The target was the 4-vinyl reductase 4VR domain-containing protein from Marinomonas.

Target sequence: MKGTVFNHFQEMIEEQFGMECWETLLDKCDLPSGGIYTSAETYDDQEILSLVVALSEYSAVPVPDLVEAFGRYLYSGLAHSLPPSMMNFPDLWSLLEAVDSVIHVEVNKLYPDALTPKILVTEKRDNGVTLYYQSPRKMCLLAIGLVHQAADNFGTPVTIKHTCCMNEGADHCSMLIERG

Starting minibinder sequence: NLLAKKIMKKIMKLAKNPGLERLVRKAFSSAVRYFERQAKKSSGKASRINRQLAIFFAKENRPYHRRVKARKAA

In silico complex, binder last:
Amino acid sequence: MKGTVFNHFQEMIEEQFGMECWETLLDKCDLPSGGIYTSAETYDDQEILSLVVALSEYSAVPVPDLVEAFGRYLYSGLAHSLPPSMMNFPDLWSLLEAVDSVIHVEVNKLYPDALTPKILVTEKRDNGVTLYYQSPRKMCLLAIGLVHQAADNFGTPVTIKHTCCMNEGADHCSMLIERG
Amino acid sequence: NLLAKKIMKKIMKLAKNPGLERLVRKAFSSAVRYFERQAKKSSGKASRINRQLAIFFAKENRPYHRRVKARKAA
């Protein structure tokens, strides 16, 4: 996980749970980084997982809800790190179709060693799409949060139904995304 | 770098006080953020130097953090 992701997570925690919360999480977690991240460096995925679990214990908010909330928060940070010409999509559906072919390519130009999930539109409907997600990280809830925030920014609120999930043993996630 | 030496000297002075662990972590974090901003504002050699200074302060926090953890566990 790139340090910029950890820095966005810290920003969300400080804004939404307070400065004391971040210090409490660092005291609870045994983080090899010491909880200070440079944006372009790569850190163990276990550090973000440990922080999310500790935040769940601190806040009494379930881990799935926190991961999705972070995905919503992270969308604007990731979108602003890309050239504006690369984020000029006419609608939500065209953005989702371009994730692997355009967005992840541009992310790898900024962060050459970034591991990006495979995200593909597998079916189109009049009112939505089916999204394929595959990653060794199995962080489909983060992707769901990103999709929700993107949808809201396009004025196209959606419902998302997880029809199969890697966290339940499947070899990928399948998500029905419908306008609504 | 004279500024980096001054900052590190101030941090180490704070680190002598066992009740200031949060302030010391904030000082390391602020130094990292400062030098990352300077790297973005500069180019070429200056940008590379500022990036290395950000990495330096992030790495120097790790031994301090481990000492604090060890002290609290005892």

All structures and binding outcomes here came from predictions, not measurements.

The first variant carried S29->R in binder helix 2, where the serine grazed target Q10 and I36. After this mutation, predicted affinity was far lower. The binder could not be placed reliably, so no contacts explained the loss, and the starting design remained the incumbent.

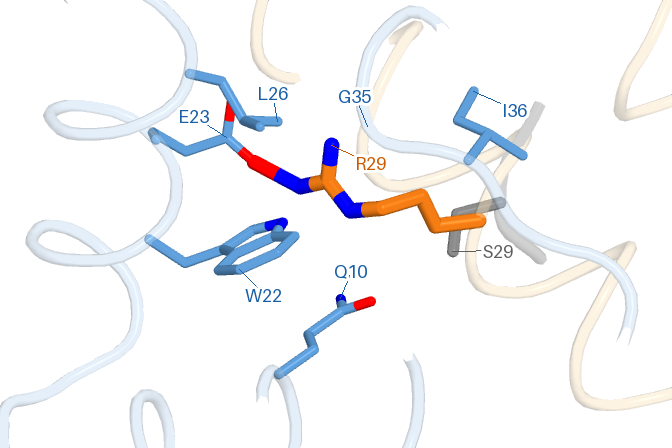
S29->R near target Q10, E23 and I36, with the old side chain gray, the new one orange and target residues blue. In every panel, a dashed line is a polar contact in that particular model; only those that persist from model to model count as bonds in the text.

F28->L changed a helix 2 residue that brushed target I36, and I55->Q a helix 3 residue resting against target E41. When both were introduced, modelled binding declined sharply. No dependable pose emerged. Lost hydrophobic bulk may have mattered, but neither mutation could be singled out.

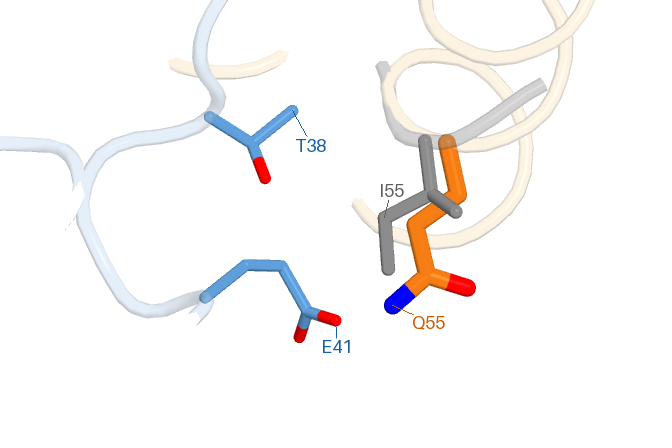
I55->Q overlaid on the earlier design's pose, beside target T38 and E41.

S29->R, at the edge of target Q10 and I36, was next paired with K40->F, at a helix 2 position without a stable target contact. The pair neither helped nor hurt predicted binding and was not kept. Binder R29 lay against target Q10 and I36, while binder R33, H65 and K72 lost their respective contacts with target Q10, G34 and D27. K40->F apparently offset the arginine's earlier penalty, though the contacts did not show how.

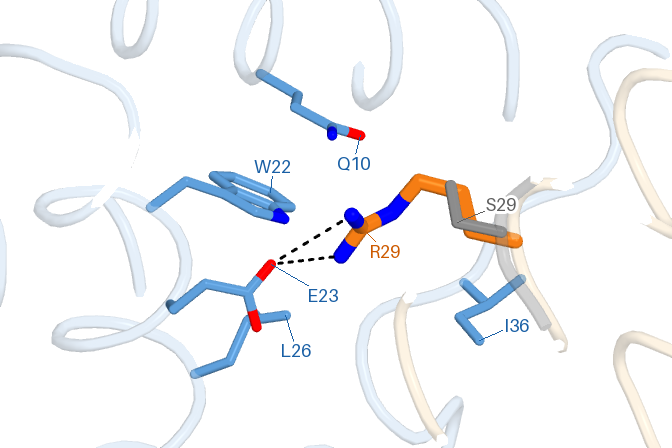
S29->R among target Q10, W22, E23, L26 and I36.

E36->D and N61->H came together. Binder E36, in helix 2, had touched target T38 and hydrogen-bonded to the S39 backbone. Binder N61, in helix 3, had bonded to the target G34 backbone and touched I36. The pair seemed to leave computed affinity higher, and this variant became the incumbent. The shorter D36 kept the old contacts and added hydrogen bonds to the target T38 and S39 hydroxyls. Binder H61 lay over target G34 and I36, binder R51 and I55 reached target A40, and binder R62 left target S33. Either the added bonds or a flat ring fitting over glycine could have helped.

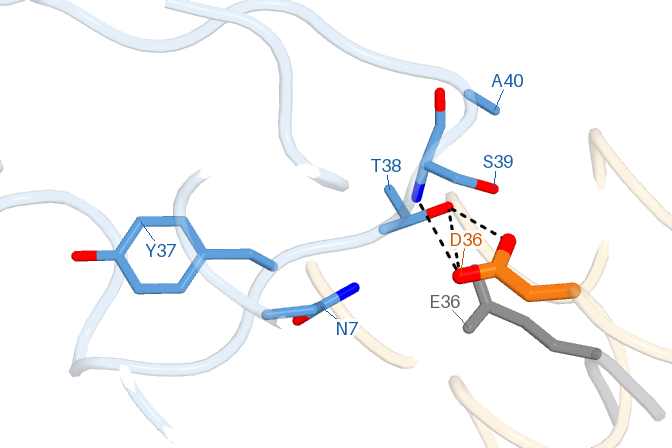
E36->D beside target Y37, T38, S39 and A40.

K26->I replaced a helix 2 lysine that just reached target E23. With it in place, the binder was predicted to bind about the same, and the incumbent stood. The isoleucine found no lasting partner, and binder R22 lost a salt bridge to target D27, suggesting that neither contact mattered much.

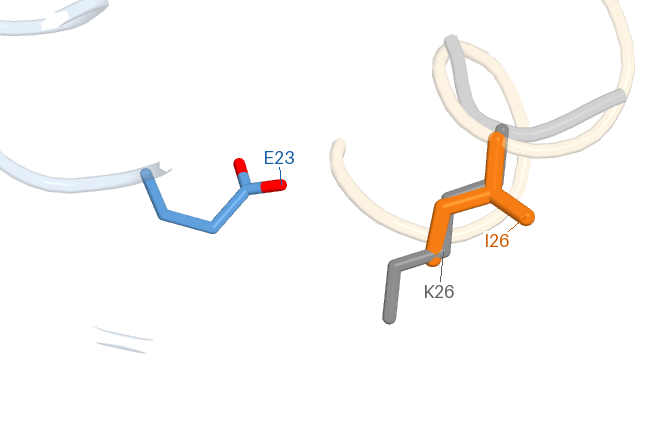
K26->I near target E23.

R25->I replaced a helix 2 arginine that paired with target E23 and leaned on L26 and I36, while H65->L replaced a helix 3 histidine covering target G34. This variant was expected to lose a great deal of affinity. Binder L65 still covered G34, but I25 only skimmed target I36. Polar links from binder R22, R33 and D36 to target E20, Q10 and T38 also disappeared. Removing a positive charge from the target's acidic helix was a likely cause, although it was not tested alone.

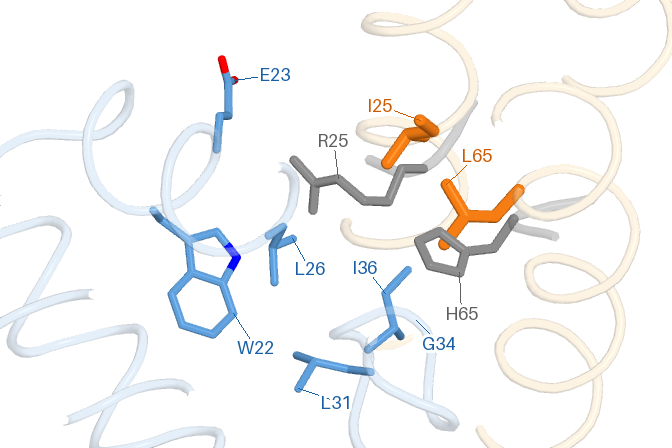
R25->I and H65->L with target E23, L26, G34 and I36.

K40->S, at a position with no regular target partner, was combined with A54->E, where the helix 3 alanine lightly touched target T38. Afterwards, predicted affinity was much lower. The complex had no trustworthy pose. A larger, acidic side chain near target E41 might have been unwelcome, but an effect of K40->S could not be excluded.

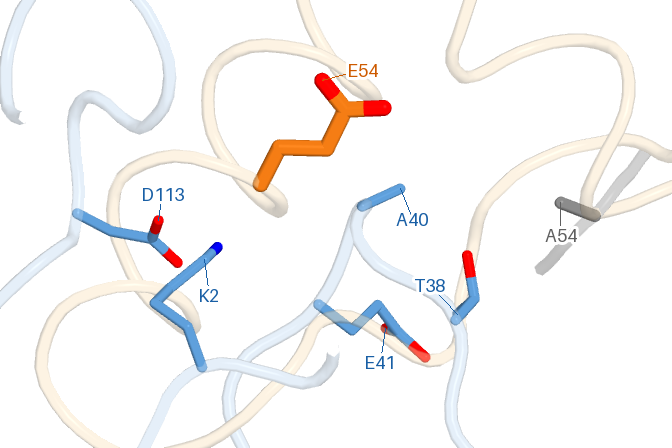
A54->E overlaid on the earlier design's pose, near target T38, A40 and E41.

D36->E reverted the aspartate that hydrogen-bonded to target T38 and S39. When it entered the incumbent, modelled binding held steady, so D36 stayed. Glutamate still bonded to S39 but only rested against T38, and binder R51 and I55 left target A40. Either acid seemed adequate, which pointed to N61->H as the main source of the earlier gain.

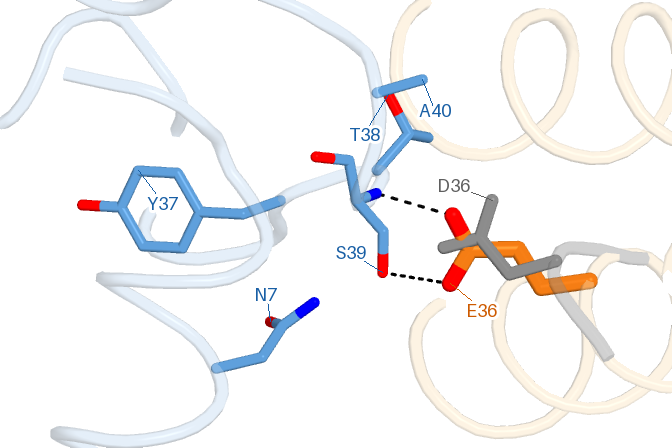
D36->E beside target T38, S39 and A40.

The same D36->E mutation, facing target T38 and S39, was then joined by K59->R, whose helix 3 lysine scarcely reached target E41. Together they made no real difference to computed binding and were dropped. Binder R59 formed a salt bridge with E41, and binder H65 bonded to the target L31 backbone. Lost hydrogen bonds to the target Q10, T38 and S39 side chains, along with lost packing at A40, may have cancelled those gains.

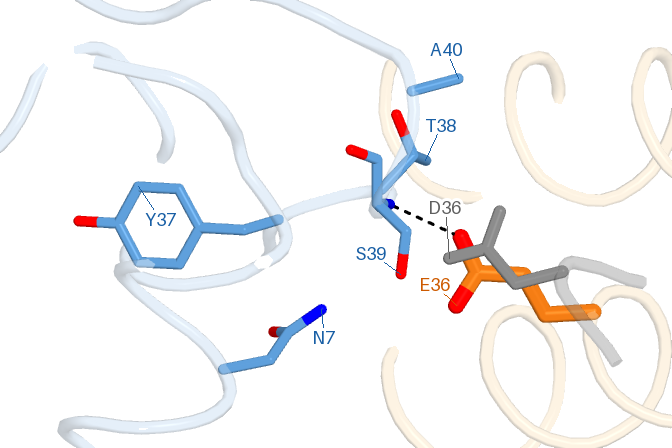
D36->E with target N7, Y37, T38, S39 and A40.

S29->R was tried alone on the incumbent, whose serine now sat against target I36. It appeared to leave predicted affinity higher and was carried forward. The arginine kept the I36 contact and formed a salt bridge with target E23, while binder R25 gained a bond to the E23 backbone and binder R51 and I55 left target A40. Arginine offers both a greasy stem and a charged tip, which suited this spot. Since the same mutation had badly hurt the starting design's prediction, its benefit presumably depended on the seating provided by binder D36, H61 or both.

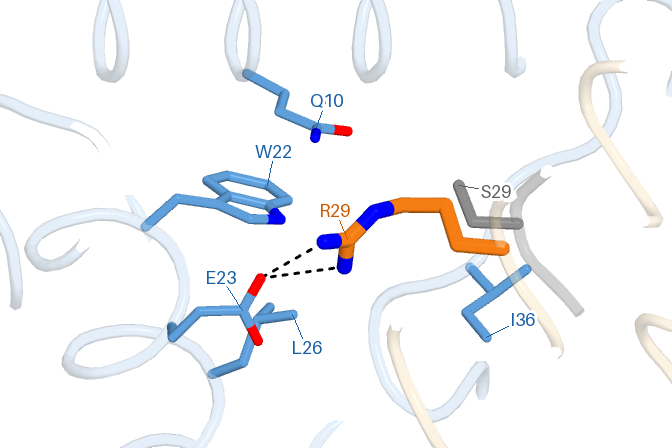
S29->R with target Q10, E23, L26 and I36.

A27->K altered a helix 2 residue with no consistent target contact, and R51->K a helix 3 residue that brushed target A40. With both in place, modelled binding was about the same, and neither was kept. Binder K27 found no partner, while K51 and I55 settled against target A40, apparently to little effect.

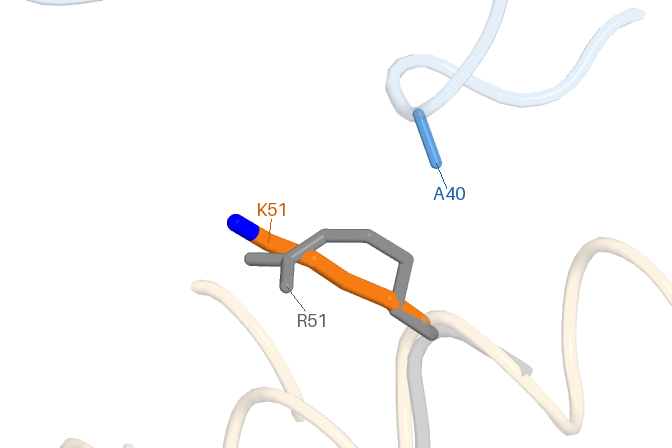
R51->K beside target A40.

V32->I enlarged a helix 2 valine nestled against target I36 and T38, accompanied by R51->K at the fringe of target A40. This variant was predicted to lose affinity. Binder I32 kept the same partners and K51 met A40. Binder R62 and K72 gained salt bridges to target E41 and D27, but binder R22, R25 and K26 lost contacts at target D27 and E23. Because R51->K had been tolerated in the previous variant, the extra bulk at position 32 was the likelier cause, perhaps by shifting helix 2.

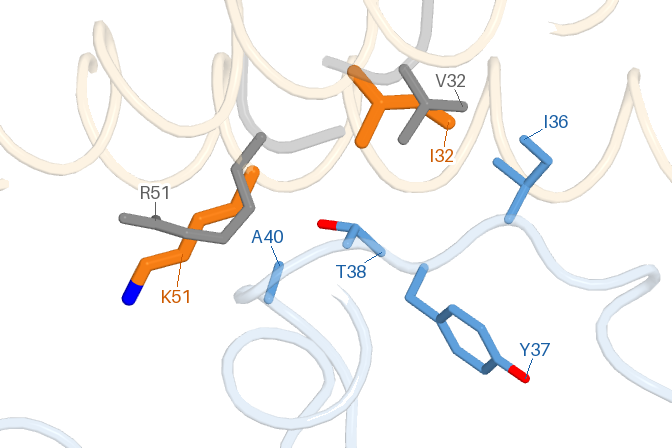
V32->I and R51->K with target I36, T38 and A40.

R51->M replaced the same arginine that grazed target A40, and F56->G removed a helix 3 ring with no persistent target contact. The pair helped predicted binding and became part of the incumbent. Binder M51 rested on A40, while G56 still had no partner. Binder R62 gained a salt bridge to target E41, and binder K69 reached target D30. Nonpolar methionine plausibly suited the alanine's methyl group, but the two mutations were never separated.

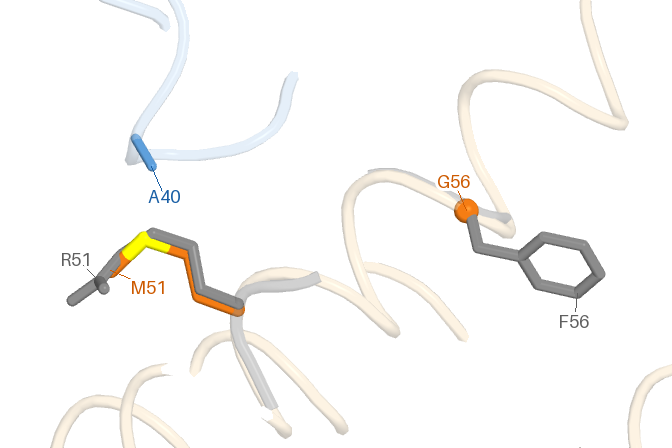
R51->M and F56->G with target A40.

A54->G and I55->V trimmed neighbours in helix 3, where the alanine skimmed target T38 and the isoleucine pressed against T38 and E41. They seemed to leave computed affinity far lower. No reliable pose was found. Reduced packing, or a helix loosened by another glycine close to binder G56, could have been responsible.

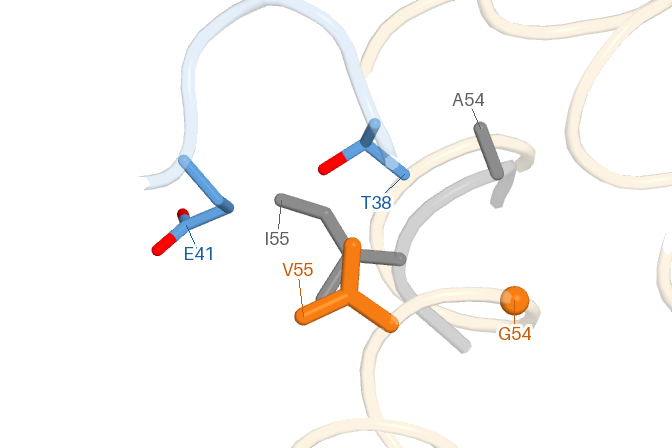
I55->V and A54->G near target T38 and E41.

R25->F replaced the arginine that bridged to target E23 and D27 and lay along L26 and I36. Alongside it, R33->K changed the helix 2 residue bonded to target Q10. With these in place, the binder was predicted to bind far worse. Binder F25 kept the packing but none of the polar bonds, and K33 had no stable contact. Binder K26 and H65 also lost their links to target E23 and L31. As with R25->I, a hydrophobic side chain seemed a poor substitute for arginine, though a second mutation again shared the blame.

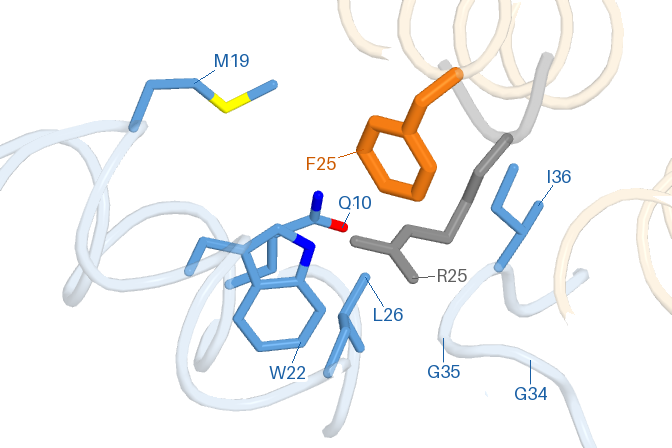
R25->F among target W22, L26, G34 and I36.

H61->F exchanged the ring covering target G34 and I36, and R66->N shortened a helix 3 residue that just reached target P32. This variant was expected to lose affinity and was not kept. Binder F61 retained the packing, while N66 had no lasting contact. Binder R33 and K69 gained salt bridges to target E11 and D30, but K69 lost its bonds to the target D27 and C29 backbone. That trade may have been unfavorable, though it could not be assigned to either mutation.

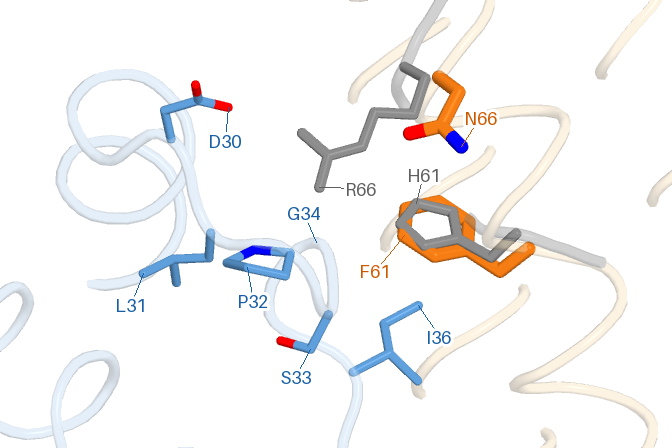
H61->F and R66->N with target D30, P32, G34 and I36.

The best design carried S29->R, E36->D, R51->M, F56->G and N61->H, and was predicted to bind far better than the start.

Final sequence: NLLAKKIMKKIMKLAKNPGLERLVRKAFRSAVRYFDRQAKKSSGKASRINMQLAIGFAKEHRPYHRRVKARKAA

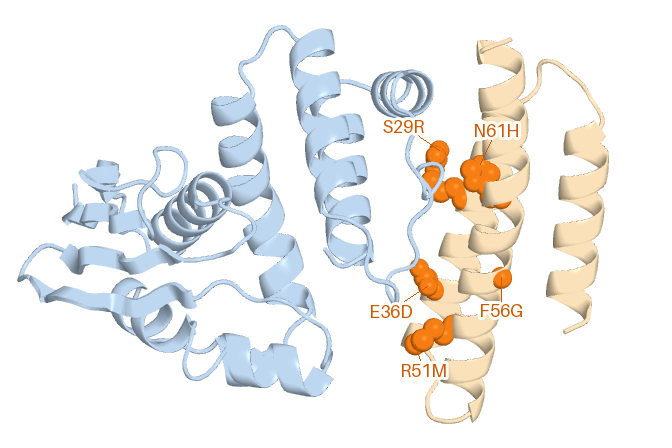
The final complex, with the target pale blue, the binder pale orange and side chains that differ from the start as orange spheres.

Overall, the predictions favored a binder whose helix 2 presented positive charges to target E20, E23 and D27, through R22, R25 and, once D36 and H61 were present, R29. Against the target loop from G34 to E41, they favored a compact valine at binder position 32, either acid at 36, isoleucine at 55 and histidine at 61, with methionine at 51 favored alongside glycine at 56. The best design also kept binder R33 bonded to target Q10, and binder H65 and K69 bonded to the target backbone.

The predictions disfavored variants that made binder position 25 hydrophobic, enlarged V32, or replaced A54, I55 or H61, although each of those changes came with a second mutation. Extra salt bridges did not reliably raise predicted affinity when existing hydrogen bonds were lost in exchange.